The starting design was an antibody Fv that sat against a helix of phosphomethylpyrimidine kinase from Gammaproteobacteria, using its three VH CDRs and CDR-L3.

Target sequence: MKRINALTIAGTDPSGGAGIQADLKTFSALGAYGCSVITALVAQNTRGVQSVYRIEPDFVAAQLDSVFSDVPNRYH

Starting design: VH: QVQLQESGPGLVKPSQTLSLTCTVSGGSISDAGYAWSWIRQPPGKGLEWIGVIRVLDITFYSPSLKSRVSISWDTSKNQFSLKLSSVTPADTAVYYCARTNLLRGRSAFDYWGQGTMVTVSS VL: QSALTQPPSVSGTPGQSVTISCAGANNNGINWNLVSWYQQLPGTAPKLMIYKVSNRPSGIPDRFSGSKSGNTASLTISGLQAEDEADYYCASRTRTRYGVFGTGTKLTVL

Predicted structure:
């Protein structure tokens, strides 16, 4: 399998079953180099969501810029 | 090859809303490595950046225009649009749409539309 | 007013070099690592000539070069040709992520 770069843009799930956590696990299982941009910090477990801290658009843009600033063109 | 084309009325009356659309071909407007900008140039004057839209509907607007400007997109039509409210003759300009390339740490307008002249006059 | 100031005009003769400056005040919020330069021929849309200070897109002659020092970026055109007569703009982005164009420079080839 040819290695590819992958980007997930989503909220977190500290339980690991969804969000960027699940996406990064999937990218690794498929042999991709996974990156993430976090849109919200979510306090949740397998029983549900307890609270959400949304990331301001300016900081989401900052994360995107950091991911795309890498000198090699490594993302799709 | 990516191409951009502005469309909309060439004449707008004062106090009305200027509305322009940019149609993008040869590439997807929803690609996260790019952003989509509006830039204007009054006759005989320099370029003025208006604003930009990118993934997740993230927008940034020039501070001088922020109270009057809205940029939106329709990814199913591969289009993005400018609305500028309460126009005056000072808003008379050629309006350009442009792609902002953000890959490899860039921030540069690598593709431009031809521009469309908008005159604000009674 | 623009945070990026350029001379209103510069001139040169064919074969010579000219330099166009793009200057800002101290601590003006400009990201000097992101400076780009645009050529605008009469009646046409601007064309990207330089990005990230000194990089040329494919198809741009190497007689166009860019640099920066302190709060100033520069575009240098060597081997000046008649078709280089145009308006030139620098641009960058602020820390608050909005774009800024320089005031523009008319280059005349004598």
């Amino acid at each position: 399998m040819k290695r590819i770069n992958a980007l997930t843009i989503a909220g977190t799930d500290p339980s690991g079953g969804a969000g960027i956590q699940a996406d990064l696990k999937t990218f690794s299982a498929l042999g991709a180099y996974g990156c993430s941009v976090i849109t919200a910090l979510v306090a949740q477990n397998t029983r549900g969501v307890q609270s959400v801290y949304r990331i301001e658009p300016d900081f989401v843009a900052a994360q995107l810029d950091s991911v795309f600033s890498d000198v090699p063109n490594r993302y799709h | 090859q990516v191409q951009l084309q502005e469309s909309g009325p060439g004449l707008v009356k004062p106090s009305q809303t200027l509305s322009l659309t940019c149609t993008v071909s040869g590439g997807s407007i929803s690609d996260a490595g790019y952003a989509w900008s509006w830039i204007r140039q009054p006759p005989g004057k320099g370029l003025e950046w208006i604003g930009v839209i990118r993934v997740l509907d993230i927008t940034f607007y020039s501070p001088s225009l922020k109270s009057r400007v809205s940029i939106s997109w329709d990814t199913s039509k591969n289009q993005f649009s400018l609305k500028l409210s309460s126009v005056t003759p000072a808003d008379t300009a050629v309006y350009y749409c442009a792609r902002t390339n953000l890959l490899r740490g860039r921030s540069a307008f690598d593709y431009w539309g031809q521009g469309t002249m908008v005159t604000v006059s009674s | 007013q623009s945070a990026l100031t350029q001379p209103p005009s510069v001139s040169g003769t064919p074969g010579q070099s000219v330099t166009i400056s793009c200057a800002g005040a101290n601590n003006n919020g400009i990201n000097w690592n992101l400076v780009s330069w645009y050529q605008q021929l009469p009646g046409t849309a601007p064309k990207l000539m330089i990005y990230k200070v000194s990089n040329r897109p494919s198809g741009i002659p190497d007689r166009f070069s860019g640099s920066k020092s302190g709060n100033t970026a520069s575009l240098t055109i060597s081997g000046l040709q008649a078709e280089d007569e145009a308006d030139y703009y620098c641009a960058s982005r602020t820390r608050t992520r909005y774009g800024v164009f320089g005031t523009g420079t008319k280059l005349t080839v004598l």

Numbering is sequential along each chain, and residues without a VH or VL label belong to the target. VH Leu56, Ile58 and Phe60 covered target Ile9, Asp58, Val60 and Ala61, while VH Arg54, VL Arg93 and VL Arg97 formed salt bridges with Asp65. CDR-H1 and CDR-H3 converged on Phe68. All structures and the effects of all edits were computed, not measured. Each design was made from, and compared with, the best so far, termed the reference.

The first design carried VH p.Leu102Ala, shortening a CDR-H3 leucine that only grazed Phe68. Predicted binding was essentially unchanged, and the edit was not kept. The alanine lightly touched Asp65 and Phe68, suggesting that the larger side chain had contributed little.

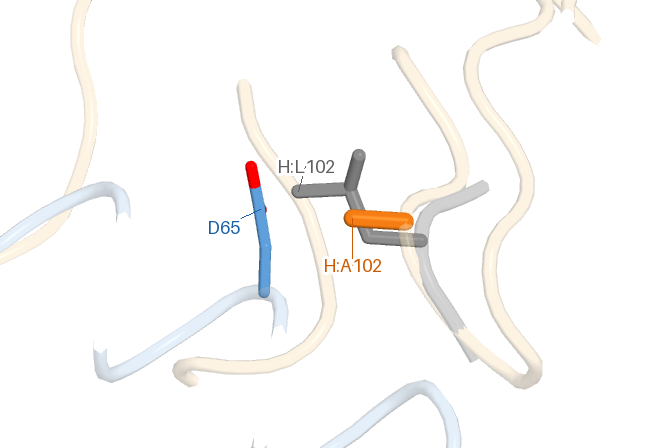
VH p.Leu102Ala beside Asp65, with the old side chain in gray, the new in orange and the target in blue. In every panel, a dashed line is a polar contact in that particular model; the text goes by what most predictions agree on, which may be fewer bonds.

In VH p.Ala32Trp/p.Ile58Tyr/p.Arg104Leu/p.Gly105Tyr, the original alanine had rested against Phe68 and the isoleucine against Val60, while the arginine and glycine had made backbone hydrogen bonds with Phe68. This design was a poorer predicted binder. It could not be placed reliably on the target, possibly because three new aromatic rings crowded the interface.

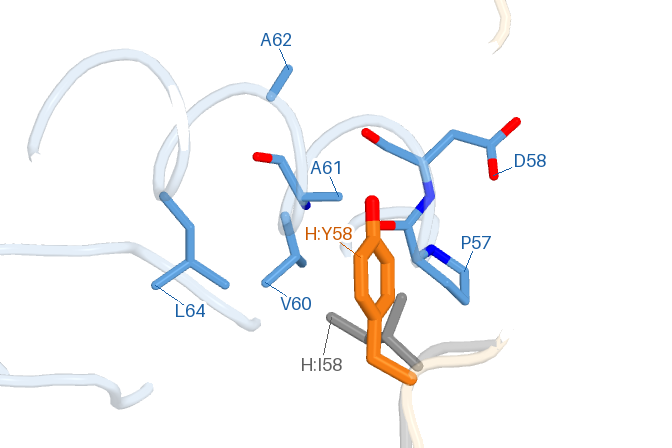
VH p.Ile58Tyr, overlaid on the reference pose, near Pro57, Val60 and Ala61.

VH p.Arg54Tyr/p.Phe60Gly altered two CDR-H2 residues: the arginine that met Leu64 and Asp65, and the phenylalanine lying over Asp58 and Ala61. Predicted binding was weaker, and no dependable pose emerged. Removing a salt bridge and an aromatic packing surface together was a plausible cause.

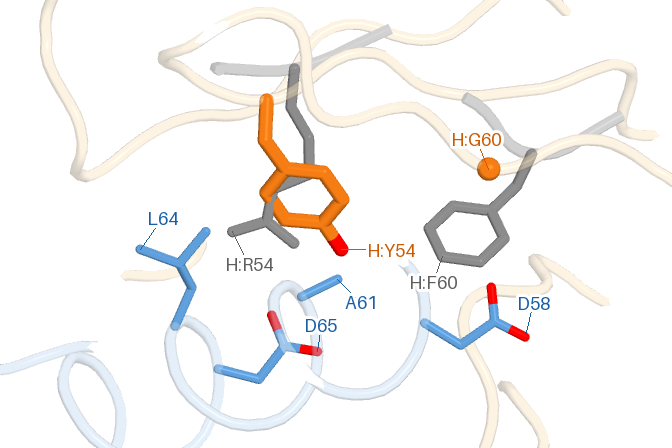
VH p.Arg54Tyr/p.Phe60Gly with Asp58, Ala61, Leu64 and Asp65.

Next came VH p.Arg54His/p.Ile58Phe/p.Leu103Asp/p.Gly105Ser. The replaced CDR-H2 residues had contacted Val60, Leu64 and Asp65, and those in CDR-H3 had engaged Phe68. By the model, this design was less likely to bind, and its position was uncertain. Histidine, shorter and mostly neutral, probably could not stand in for arginine, and aspartate would put a charge beside a hydrophobic ring.

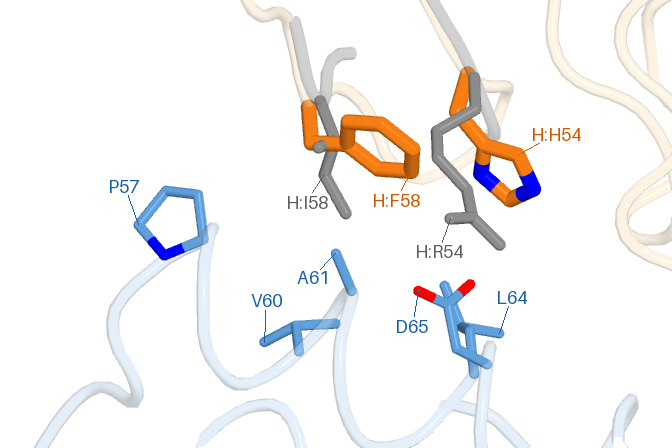
VH p.Arg54His/p.Ile58Phe, overlaid on the reference pose, with Val60, Leu64 and Asp65.

VH p.Ala32His/p.Arg54Asp/p.Leu103Tyr/p.Gly105Arg changed three partners of Phe68 along with the arginine paired with Asp65. The result was a poorer predicted binder with no well-defined placement. Repulsion between the new aspartate and Asp65 may have contributed, as may the added bulk around Phe68.

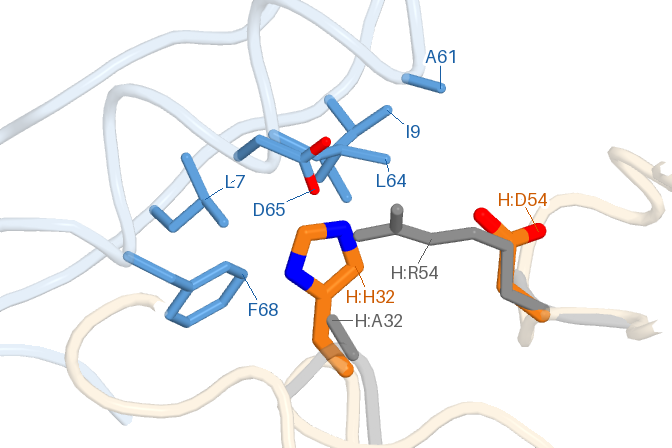
VH p.Ala32His/p.Arg54Asp, overlaid on the reference pose, near Leu64, Asp65 and Phe68.

In VH p.Gly33Trp/p.Leu56Ile/p.Arg104Gln/p.Gly105Thr, the edits fell on a CDR-H1 glycine at the edge of Phe68, the leucine against Ile9, and both residues bonded to the Phe68 backbone. Predicted binding weakened. The new contacts could not be resolved, although a β-branched threonine might have disfavored the loop shape that VH Gly105 allowed.

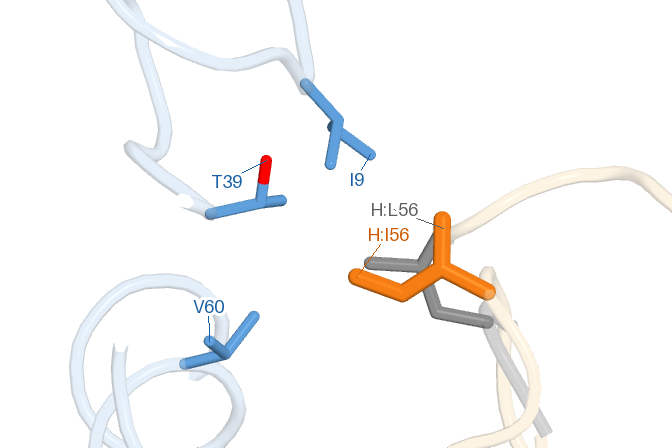
VH p.Leu56Ile among Ile9, Thr39 and Val60.

VH p.Arg104Val/p.Gly105Met was confined to the two CDR-H3 residues that hydrogen-bonded to Phe68. The model rated it less likely to bind and gave no trustworthy pose. Although those bonds used no side-chain atoms, side chains restrict backbone geometry, so either edit could have disturbed them.

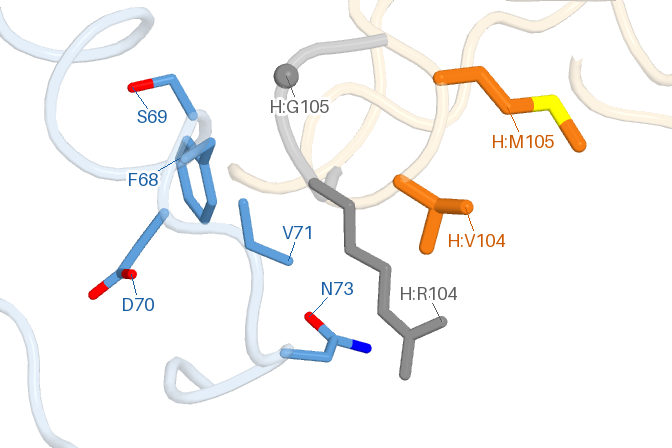
VH p.Arg104Val/p.Gly105Met, overlaid on the reference pose, beside Phe68, Ser69 and Val71.

VH p.Arg104Gly was then combined with VL p.Arg97Lys. The VH arginine had bonded to the Phe68 backbone, and the VL arginine had lain against Ala61 and Ala62 while pairing with Asp65. Predicted binding was stronger, and this design became the reference. VH Gly104 kept the backbone bond, VL Lys97 made no lasting contact, and VH Ile58 gained contact with Ala61. Glycine may have let the loop settle more easily, though the edits were not tested separately. The lost VL salt bridge appeared dispensable here.

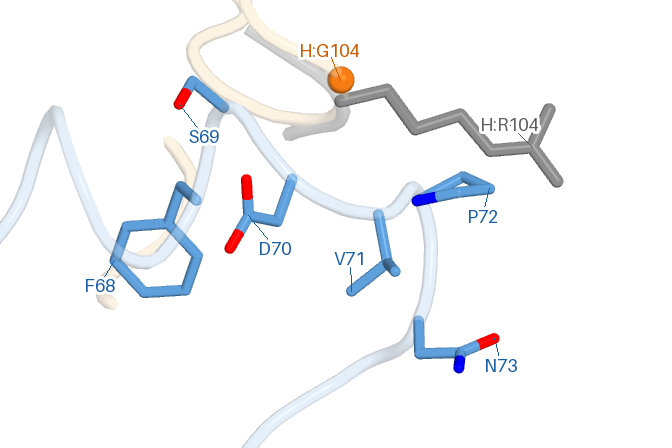
VH p.Arg104Gly alongside the target segment from Phe68 to Asn73.

The following design joined VH p.Asp31Tyr/p.Leu103Gln/p.Gly104Phe with VL p.Thr96Lys. The aspartate and threonine had only brushed Arg74 and Asp58, respectively, whereas the leucine and glycine had held Phe68. It was a far poorer predicted binder and lacked a reliable pose. A polar side chain beside Phe68 and a bulky replacement for glycine were plausible, but unisolated, causes.

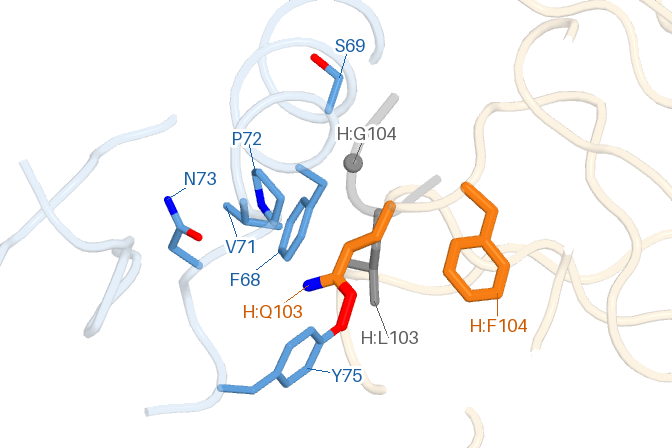
VH p.Leu103Gln/p.Gly104Phe with Phe68, Val71 and Asn73.

VH p.Arg106Met replaced a CDR-H3 arginine that had no persistent target contact. This single edit gave a better predicted binder and was carried forward. The methionine lay against Tyr75, VH Asn101 gained a hydrogen bond to Asn73, VH Leu103 reached Val71, and VH Arg54 met Ala61. A flexible, uncharged side chain probably suited the tyrosine ring and helped CDR-H3 approach the target loop beyond the helix.

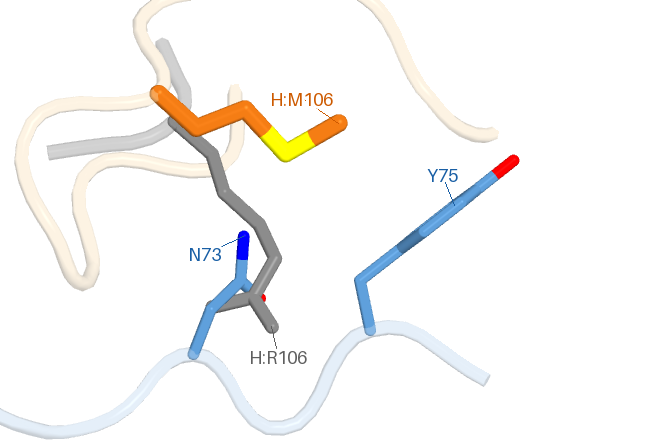
VH p.Arg106Met near Asn73 and Tyr75.

In VH p.Arg54Leu/p.Leu103Val, the arginine had contacted Ala61, Leu64 and Asp65, and the leucine had spanned Phe68, Val71 and Asn73. Predicted binding was much weaker. The pose shifted, leaving VH Leu54 just touching Leu64 and VH Val103 just touching Phe68. Also lost were the packing of VH Leu56 on Ile9 and the hydrogen bonds from VH Asn101 to Asn73 and VH Gly104 to Val71. Hydrophobicity alone seemed unable to replace the original charge and reach.

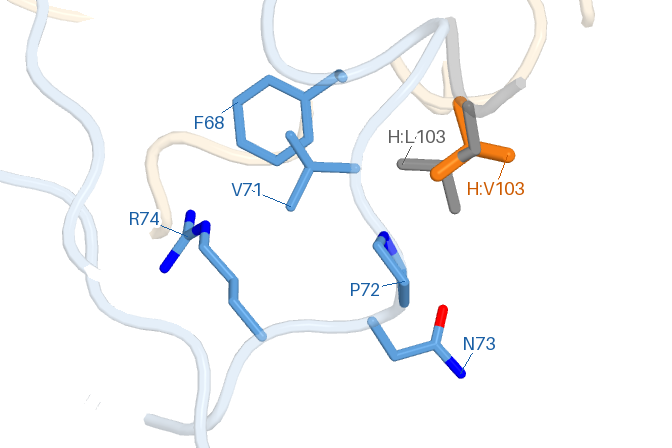
VH p.Leu103Val with Phe68, Val71 and Asn73.

VH p.Tyr34Met exchanged a CDR-H1 tyrosine that skimmed Arg74. By the model, binding was about as likely as before, so the reference stood. The methionine had no stable contact, consistent with a peripheral position.

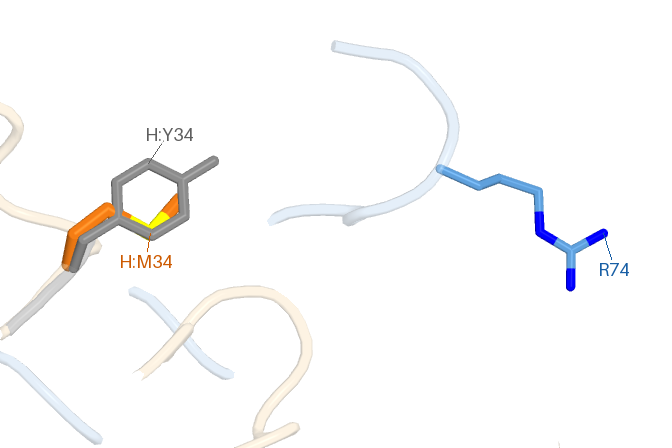
VH p.Tyr34Met and target Arg74.

VH p.Gly33Ala/p.Thr100Ile/p.Leu102Ala was paired with VL p.Arg95Pro. The glycine had grazed Phe68, the threonine had no regular contact, the leucine had brushed Asp65, Phe68 and Ser69, and the arginine had formed a salt bridge with Asp58. The design was a better predicted binder and became the reference. VH Ala33 now packed against Phe68 and VH Val55 against Leu64. VH Ala102 kept the same light contacts, while VH Ile100 and VL Pro95 had no consistent ones. The added methyl group beside Phe68 may have filled a small gap, but no single edit could be credited.

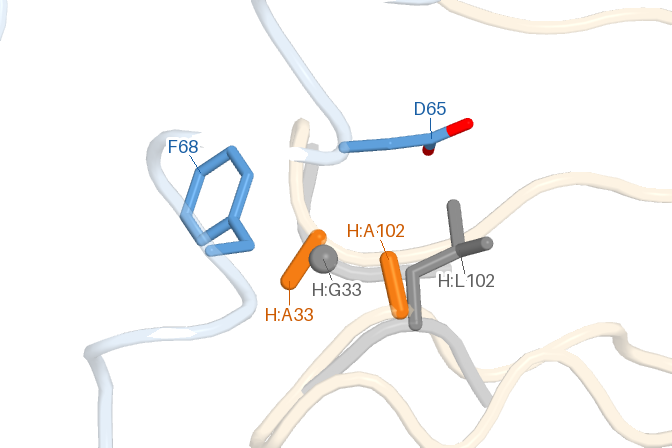
VH p.Gly33Ala/p.Leu102Ala beside Asp65 and Phe68.

VH p.Leu103Trp enlarged the leucine that lay across Phe68, Val71 and Asn73. Predicted binding was weaker. Tryptophan still met Phe68 and Val71 but no longer Asn73, and the backbone bond between VH Gly104 and Val71 disappeared, suggesting that the larger ring pushed the two loops apart.

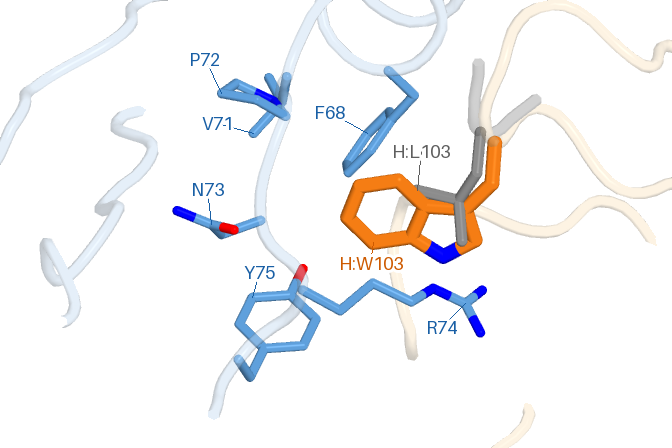
VH p.Leu103Trp with Phe68 and the target loop from Val71 to Tyr75.

Another design combined VH p.Ile58Gln/p.Phe60Asn/p.Ala102Ser with VL p.Ser58Glu. The isoleucine had covered Pro57 and Val60, and the phenylalanine Asp58 and Ala61. The alanine had lightly touched Asp65, Phe68 and Ser69, and the CDR-L2 serine had rested against His76. The model found this design far less likely to bind and could not position it with confidence. Making the hydrophobic face of CDR-H2 polar was a likely cause, though the other edits may have contributed.

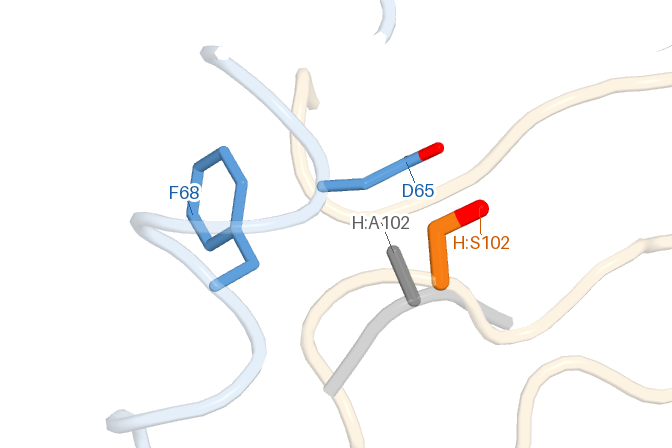
VH p.Ala102Ser, overlaid on the reference pose, near Asp65 and Phe68.

The best design overall carried VH p.Gly33Ala/p.Thr100Ile/p.Leu102Ala/p.Arg104Gly/p.Arg106Met and VL p.Arg95Pro/p.Arg97Lys. It was a far better predicted binder than the starting design, with a confidently modelled interface.

Final design: VH: QVQLQESGPGLVKPSQTLSLTCTVSGGSISDAAYAWSWIRQPPGKGLEWIGVIRVLDITFYSPSLKSRVSISWDTSKNQFSLKLSSVTPADTAVYYCARINALGGMSAFDYWGQGTMVTVSS VL: QSALTQPPSVSGTPGQSVTISCAGANNNGINWNLVSWYQQLPGTAPKLMIYKVSNRPSGIPDRFSGSKSGNTASLTISGLQAEDEADYYCASRTPTKYGVFGTGTKLTVL

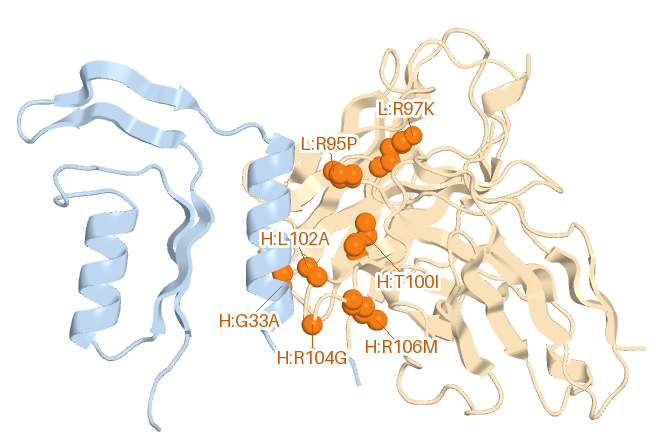
The final complex, with the target in pale blue, the binder in pale orange and side chains differing from the start as orange spheres.

Overall, the predictions favored close, nonpolar packing around Phe68, with alanines at VH 32 and 33 and leucine at VH 103. Glycines at VH 104 and 105 accompanied backbone bonding to Phe68 and Val71. Hydrophobic side chains at VH 55, 56, 58 and 60 covered Ile9 and the helix, while VH Arg54 and VL Arg93 paired with Asp65. At the target loop, VH Asn101 bonded to Asn73, and methionine was preferred to arginine at VH 106, although in the final complex Tyr75 was held by VH Asp110 and VL Pro57. The predictions disfavored tryptophan at VH 103 and, on the evidence of combined edits only, replacing VH Arg54 or VH Gly105 or putting polar residues at VH 58, 60 or 103.